The target was 2-dehydro-3-deoxyphosphogluconate aldolase from Bacillota.

Target sequence: MSKDYDAVKELGLCVLHVGINADGDEDAMRIAQEFQDLMGFLPRVGNSSIFSSDLIEIMKKDGPGEKGHIAIGTHDVKAAAEFFEKRGMGLKKETEKYTEDGRLMFVYLDKQIAGFAIHLKLY

Starting antibody Fv, numbered sequentially along each chain: VH: EVQLVQSGAEVKKPGSSVKVSCKASGGNFSNGRMSWVRQAPGQGLEWMGVILISYSMTDYAQKFQGRVTITADESTSTAYMELSSLRSEDTAVYYCARHRRRLGSSVLAYWGQGTLVTVSS VL: NFMLTQPHSVSESPGKTVTISCTRSSGSIRSEGAQWYQQRPGSAPTTVIYRGTNRPSGVPDRFSGSIDSSSNSASLTISGLKTEDEADYYCQSNDLNTGDAVFGGGTKLTVL

Predicted complex (target, then binder):
Amino acid sequence: MSKDYDAVKELGLCVLHVGINADGDEDAMRIAQEFQDLMGFLPRVGNSSIFSSDLIEIMKKDGPGEKGHIAIGTHDVKAAAEFFEKRGMGLKKETEKYTEDGRLMFVYLDKQIAGFAIHLKLY
Amino acid sequence: EVQLVQSGAEVKKPGSSVKVSCKASGGNFSNGRMSWVRQAPGQGLEWMGVILISYSMTDYAQKFQGRVTITADESTSTAYMELSSLRSEDTAVYYCARHRRRLGSSVLAYWGQGTLVTVSS
Amino acid sequence: NFMLTQPHSVSESPGKTVTISCTRSSGSIRSEGAQWYQQRPGSAPTTVIYRGTNRPSGVPDRFSGSIDSSSNSASLTISGLKTEDEADYYCQSNDLNTGDAVFGGGTKLTVL
């Protein structure tokens, strides 16, 4: 008798961060300041986003997902993507990024769950 | 404060394609989303798709998947919608609509004036 | 996707109050909210209510929106009706799985 497949364990899935969508640079800085003031999350300002610690990514330019995004880490993005595709969760191919040696390292999935876009990232 | 000006009316033959432009002024074009919505004569509003401009990510309504292409040119602050394999049922006014995050991600806050596309033999 | 159902038309006299309903067929209307757009003949739509109850700057306070979770519906209420309120009104909400915007079929308001 086949037992239930534990995708989290078998694919090494983890949550890397939660993404928040801001309305421009000033709004993103304001949100980052609130995380710092109220929670002590230190900001790391980048070009397209601000990380409030490694836990929260604030997208400066109104990023993917109705409510934001969830970053799922895995040791094998291709294997995870293939597993999800068999269950009806495809890829947004235009978002694929590859390592220098040709491994898939990043991709958004083609559906949201509860308004959150989901991307896979090599961990 | 955001203004959207669309290209002029077009008359097209069945089987051809149309590309409608939407030039934005005011606000920050790259920070946000642009939707396209059409309205056939005497009918309601029908959402076609959206582009997340800085990310070049698109989502299309299933009805138009495979026939519609939405693009944006950040250097000219202009969004485009191209609809291929035109049929008479595609006769409509086509609107671009700009989202405003502060009101909510799903809110179409600013609308272009509309572009009439007529498909006839 | 889900459907948003509106009455095809409503009418009422100047000075009176009208309510236009918008019922969502699946998924909670409360969690996504609803937008209301006014479209006068020959014009592009404009936003009169966003996220169920909020008015954009410049929209008169006689326009109000509400959400009724028990019937899974949004409502647009216009009090003190004026002849300039004669227009088509559309509700809209998004599908949280696809990101698609979904419009109701529209309601023609006649002010007699």

All structures and changes in binding described here were computed predictions, and none was measured experimentally.

In round 1, with the starting design as the template, heavy-chain Arg102, which grazed target Asp23, was mutated to Met. The variant was predicted to bind much more weakly and was discarded. It had no reliable modelled pose. Despite its marginal contact, the arginine may have supplied a useful positive charge near this acidic loop.

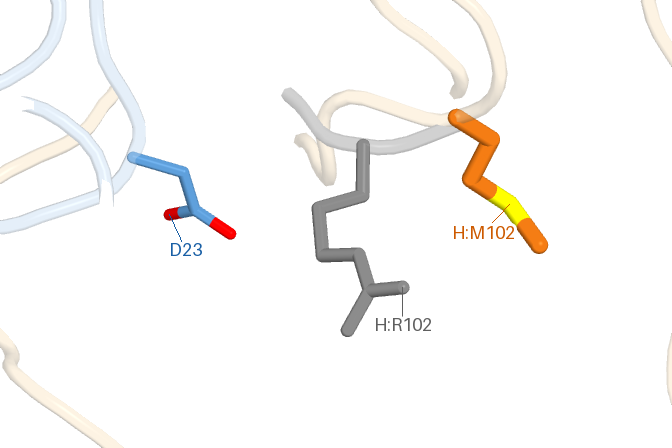
Heavy-chain Arg102 to Met is overlaid on the template pose near target Asp23, with the old side chain gray, the new one orange and the target residue blue. Only one of the repeated predictions is pictured each time, with dashes for its possible hydrogen bonds; the discussion ignores those that don't recur across predictions.

Round 2 changed light-chain Asn94, which lay against target Glu66 and hydrogen-bonded to it, to Val. This design was predicted to bind far more weakly and could not be placed confidently on the target. Valine's side chain cannot donate a hydrogen bond and was probably a poor neighbor for the carboxylate.

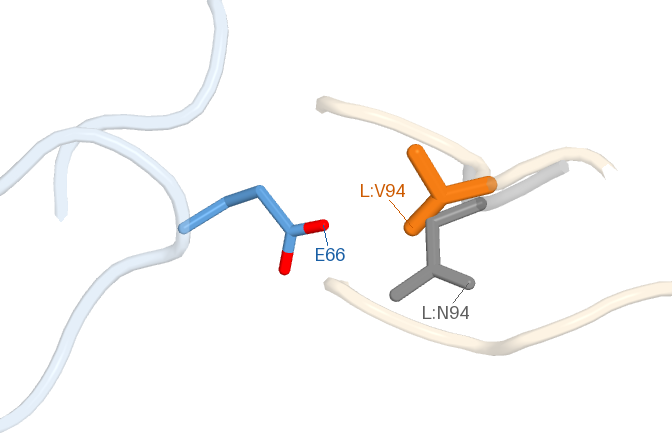
Light-chain Asn94 to Val is overlaid on the template pose beside target Glu66.

Light-chain Ser31, in faint contact with target Lys67, was mutated to Glu in round 3. Predicted binding was essentially unchanged, and the template was retained. The glutamate found no stable partner, although several contacts shifted elsewhere, suggesting that this position was too peripheral to exploit the lysine's charge.

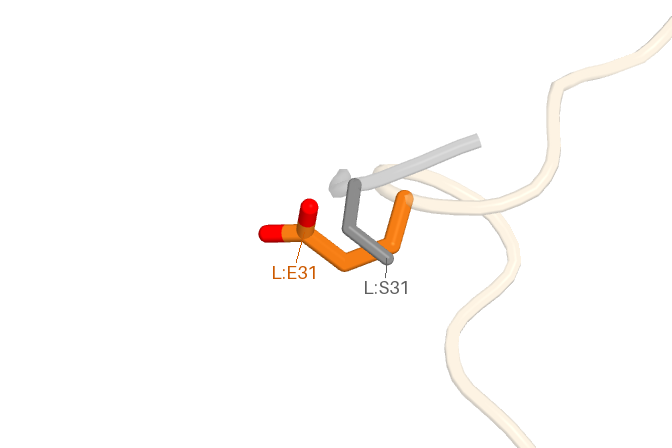
Light-chain Ser31 to Glu is shown with no target residue near enough to draw.

Round 4 tested heavy-chain Ser54 to Asp, where the serine had rested against target Lys61. The mutant was predicted to bind much more weakly, and no dependable pose emerged. One possible reason is that repulsion from the adjacent target Asp62 outweighed any attraction to the lysine.

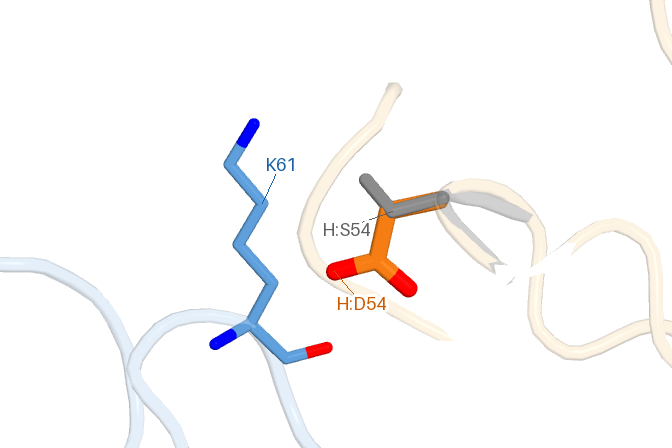
Heavy-chain Ser54 to Asp is overlaid on the template pose beside target Lys61.

In round 5, heavy-chain Arg33 was mutated to Lys. The arginine had formed salt bridges with target Asp62 and Glu66 and hydrogen bonds to the backbone of target Gly63 and Gly65. With lysine, the antibody was predicted to bind far more weakly, and its placement became uncertain. Positive charge alone thus appeared insufficient, probably because lysine lacks the reach and spread of hydrogen-bond donors that the guanidinium group offered this loop.

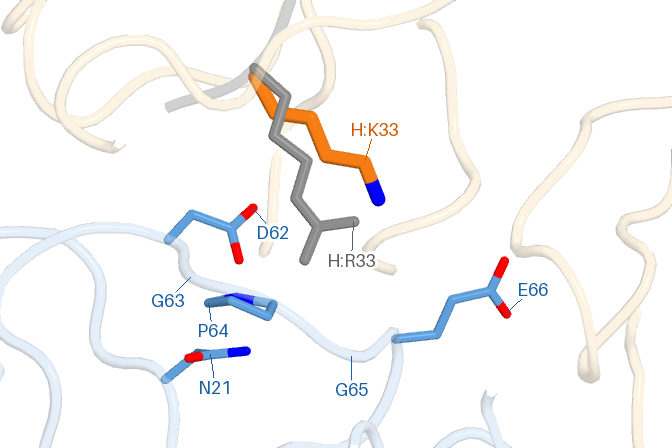
Heavy-chain Arg33 to Lys is shown with target Asn21 and Asp62 through Glu66.

Round 6 changed heavy-chain Asn31, which only brushed target Gly24 and Lys61, to Ser. The variant was predicted to bind about as tightly as the template and was not adopted. Serine leaned on target Lys61 and made a backbone-to-backbone hydrogen bond with target Asp62. Either small polar residue seemed acceptable here.

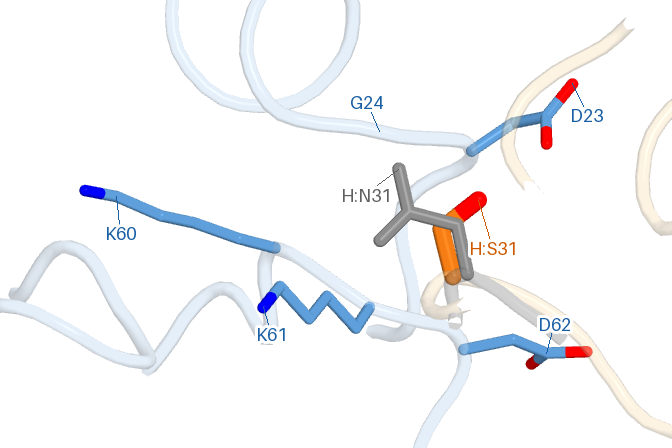
Heavy-chain Asn31 to Ser is shown with target Asp23, Gly24, Lys60, Lys61 and Asp62.

Light-chain Leu96 was mutated to Lys in round 7. The leucine had packed against target Glu66, Ala114 and Gly115 and shared a backbone hydrogen bond with that glycine. The mutant was predicted to bind more tightly and became the template. The lysine's backbone bonded to target Gln112 instead. Elsewhere, heavy-chain Ser30, Asn31 and Leu52 gained contacts with target Lys61, Asp62 and Gly63, respectively, while heavy-chain Arg33 and Ser105 and light-chain Asn94 lost hydrogen bonds to target Gly65 or Glu66. The benefit may have come from this resettling or from added positive charge near an acidic surface, although the lysine formed no salt bridge.

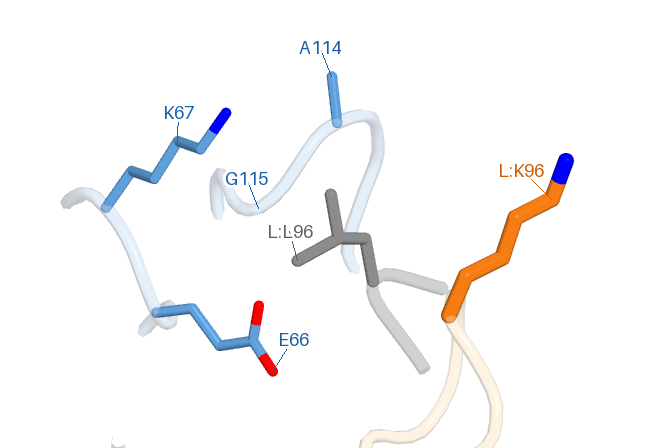
Light-chain Leu96 to Lys is shown with target Glu66, Lys67, Ala114 and Gly115.

Round 8 changed heavy-chain Ser106, which scarcely reached target Glu66, to Tyr. Predicted to bind more tightly, this design became the template, carrying light-chain Lys96 with it. The tyrosine packed against target Glu66 and hydrogen-bonded to target Gln112. Its ring probably filled space that serine had left open while bringing a hydroxyl within reach of the glutamine.

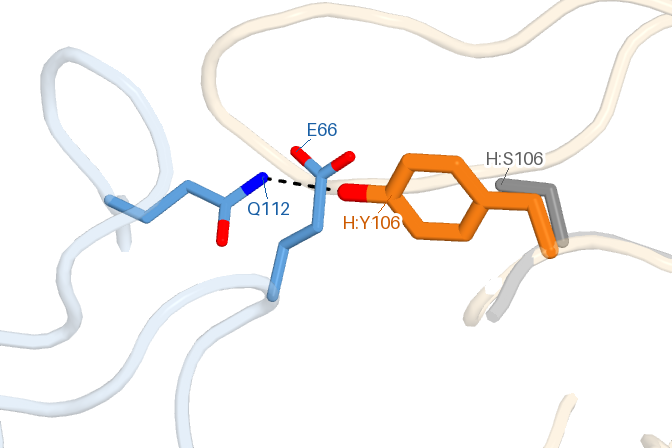
Heavy-chain Ser106 to Tyr is shown with target Glu66 and Gln112.

In round 9, light-chain Lys96, whose backbone bonded to target Gln112, was mutated to Tyr. The variant was predicted to bind more weakly, so lysine stayed. The backbone bond persisted, leaving the decline unexplained by contacts, though loss of the positive charge may have contributed.

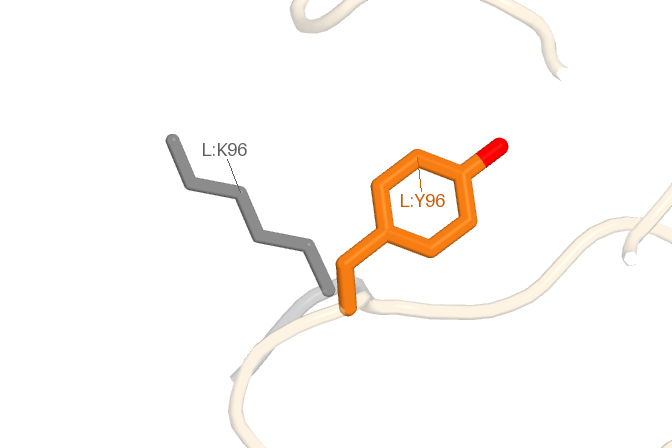
Light-chain Lys96 to Tyr is shown without target residues, none being close enough to draw.

Round 10 tested light-chain Asn97 to Asp. The asparagine had rested on target Lys111 and bonded to the backbone of target Gln112 through both its own backbone and its side chain. The mutant was predicted to bind more weakly and was set aside. Aspartate preserved the packing and the backbone pairing but lost the side-chain bond, presumably because a carboxylate cannot replace the amide as a donor.

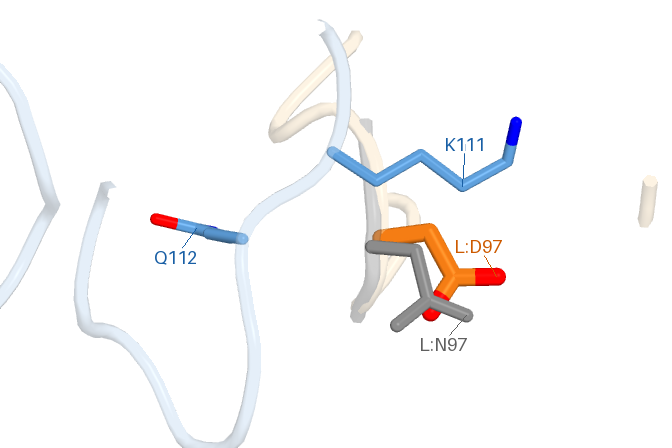
Light-chain Asn97 to Asp is shown with target Lys111 and Gln112.

Heavy-chain Arg101, which packed against target Asp62 and formed a salt bridge with it, was mutated to Asn in round 11. The resulting antibody was predicted to bind much more weakly and lacked a well-defined pose. A short, neutral amide probably could not replace the ion pair.

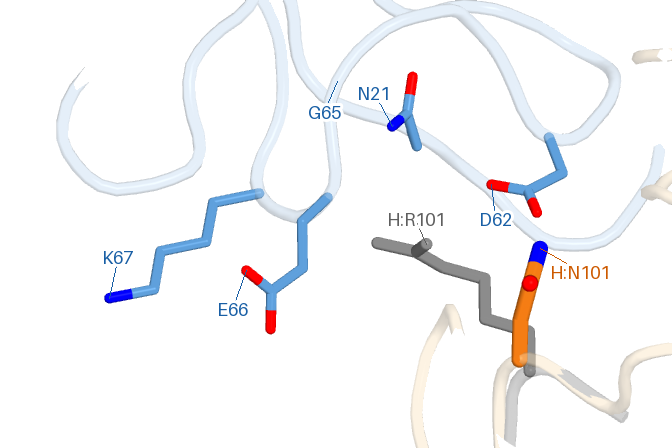
Heavy-chain Arg101 to Asn is overlaid on the template pose with target Asn21, Asp62, Gly65, Glu66 and Lys67.

Round 12 returned light-chain Lys96, with its backbone bond to target Gln112, to Leu. The revertant was predicted to bind far more weakly than the template. Leucine lay against target Gly115, and the bond to the glutamine disappeared. Both charge and backbone position may therefore have mattered, since tyrosine gave up only the charge, whereas leucine also gave up the bond and fared worse.

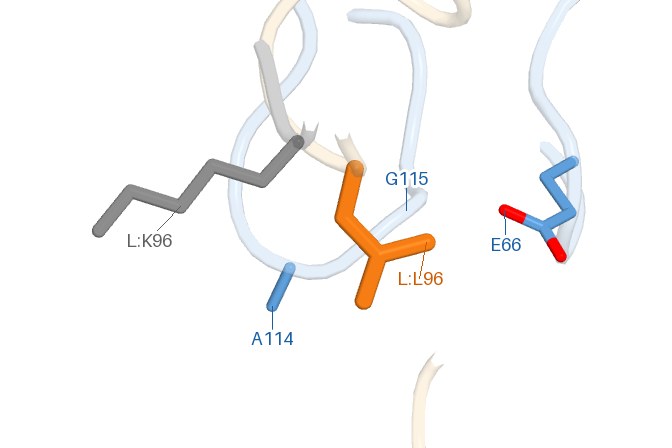
Light-chain Lys96 to Leu is shown with target Glu66, Ala114 and Gly115.

In round 13, heavy-chain Ser30, which sat against target Lys61, was mutated to Tyr. This variant was predicted to bind much more weakly. Tyrosine still contacted the lysine, but the backbone of heavy-chain Thr58 lost a hydrogen bond to target Glu94. The bulky ring may have shifted the antibody, although the contacts did not fully explain so large an effect.

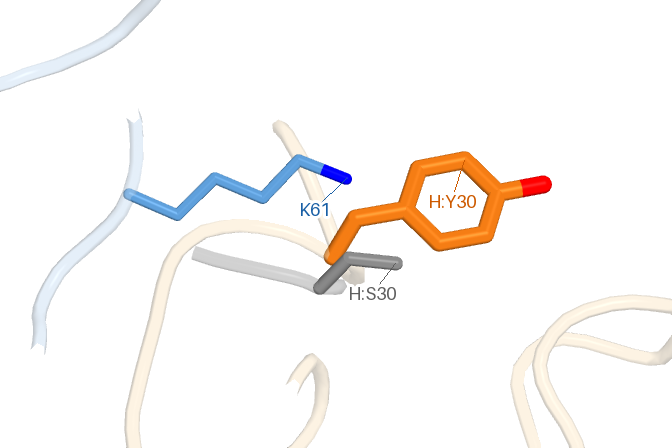
Heavy-chain Ser30 to Tyr is shown with target Lys61.

Round 14 changed heavy-chain Arg33 to Ser. In this template, the arginine formed a salt bridge with target Asp62 and bonded to the backbone of target Gly63. The mutant was predicted to bind far more weakly, with no trustworthy placement. Together with the lysine result, this suggested a need for arginine's shape as well as its charge.

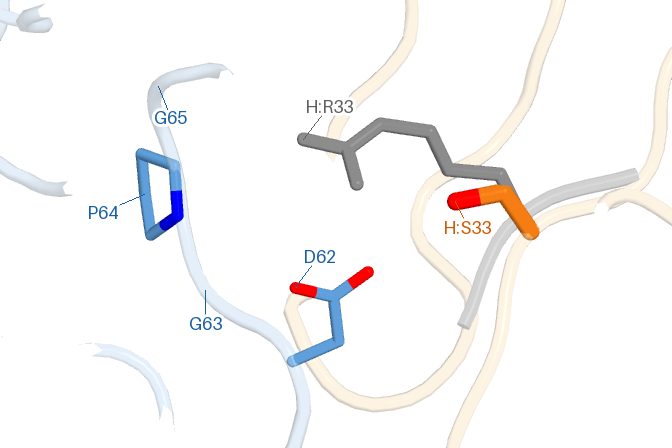
Heavy-chain Arg33 to Ser is overlaid on the template pose with target Asp62 through Gly65.

Heavy-chain Met57, nestled against target Pro64, Thr95 and Tyr108, was mutated to Lys in round 15. The design was predicted to bind much more weakly, and the template was kept. No convincing complex was obtained, plausibly because a charged amine was costly to bury against this largely nonpolar patch.

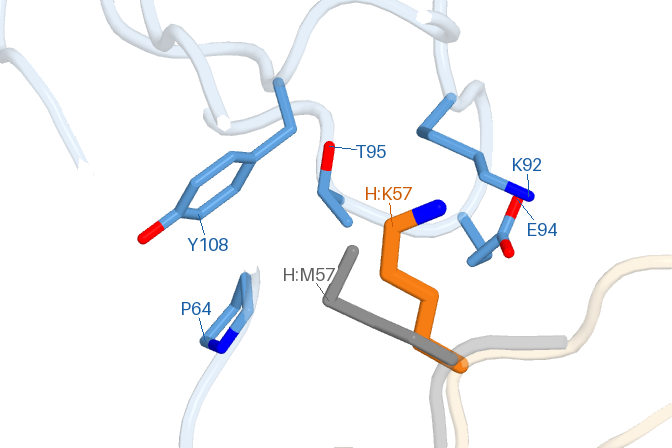
Heavy-chain Met57 to Lys is overlaid on the template pose with target Pro64, Lys92, Glu94, Thr95 and Tyr108.

The best design combined light-chain Leu96 to Lys with heavy-chain Ser106 to Tyr. It was predicted to bind much more tightly than the starting antibody, and its interface was modelled with moderate confidence.

Final sequence: VH: EVQLVQSGAEVKKPGSSVKVSCKASGGNFSNGRMSWVRQAPGQGLEWMGVILISYSMTDYAQKFQGRVTITADESTSTAYMELSSLRSEDTAVYYCARHRRRLGSYVLAYWGQGTLVTVSS VL: NFMLTQPHSVSESPGKTVTISCTRSSGSIRSEGAQWYQQRPGSAPTTVIYRGTNRPSGVPDRFSGSIDSSSNSASLTISGLKTEDEADYYCQSNDKNTGDAVFGGGTKLTVL

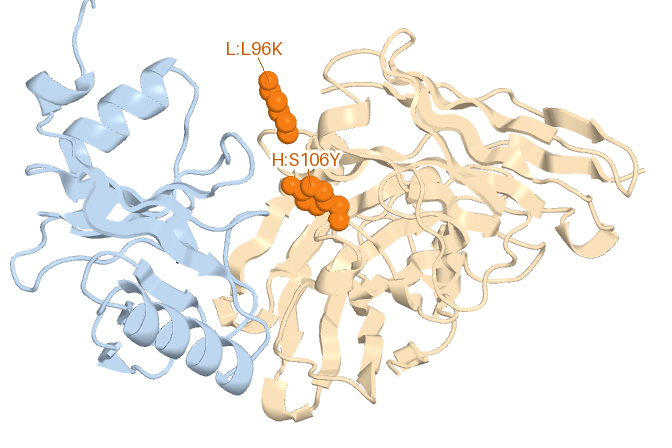
The final complex is shown with the target pale blue, the antibody pale orange and the mutated side chains as orange spheres.

Overall, the predictions favored positive charge and hydrogen-bond donors around the target loop from Asp62 to Glu66. On the heavy chain, this meant arginines at 33 and 101 facing target Asp62, nonpolar Met57 against target Pro64 and Tyr108, and Tyr106 spanning target Glu66 and Gln112. On the light chain, it meant Lys96 and the amide of Asn97, both engaging target Gln112. The predictions argued against replacing heavy-chain Arg102 or light-chain Asn94 with nonpolar residues, adding bulk at heavy-chain 30, or introducing lysine at heavy-chain 33 or 57. They also disfavored aspartate at heavy-chain 54 and light-chain 97, even though each position lay beside a target lysine.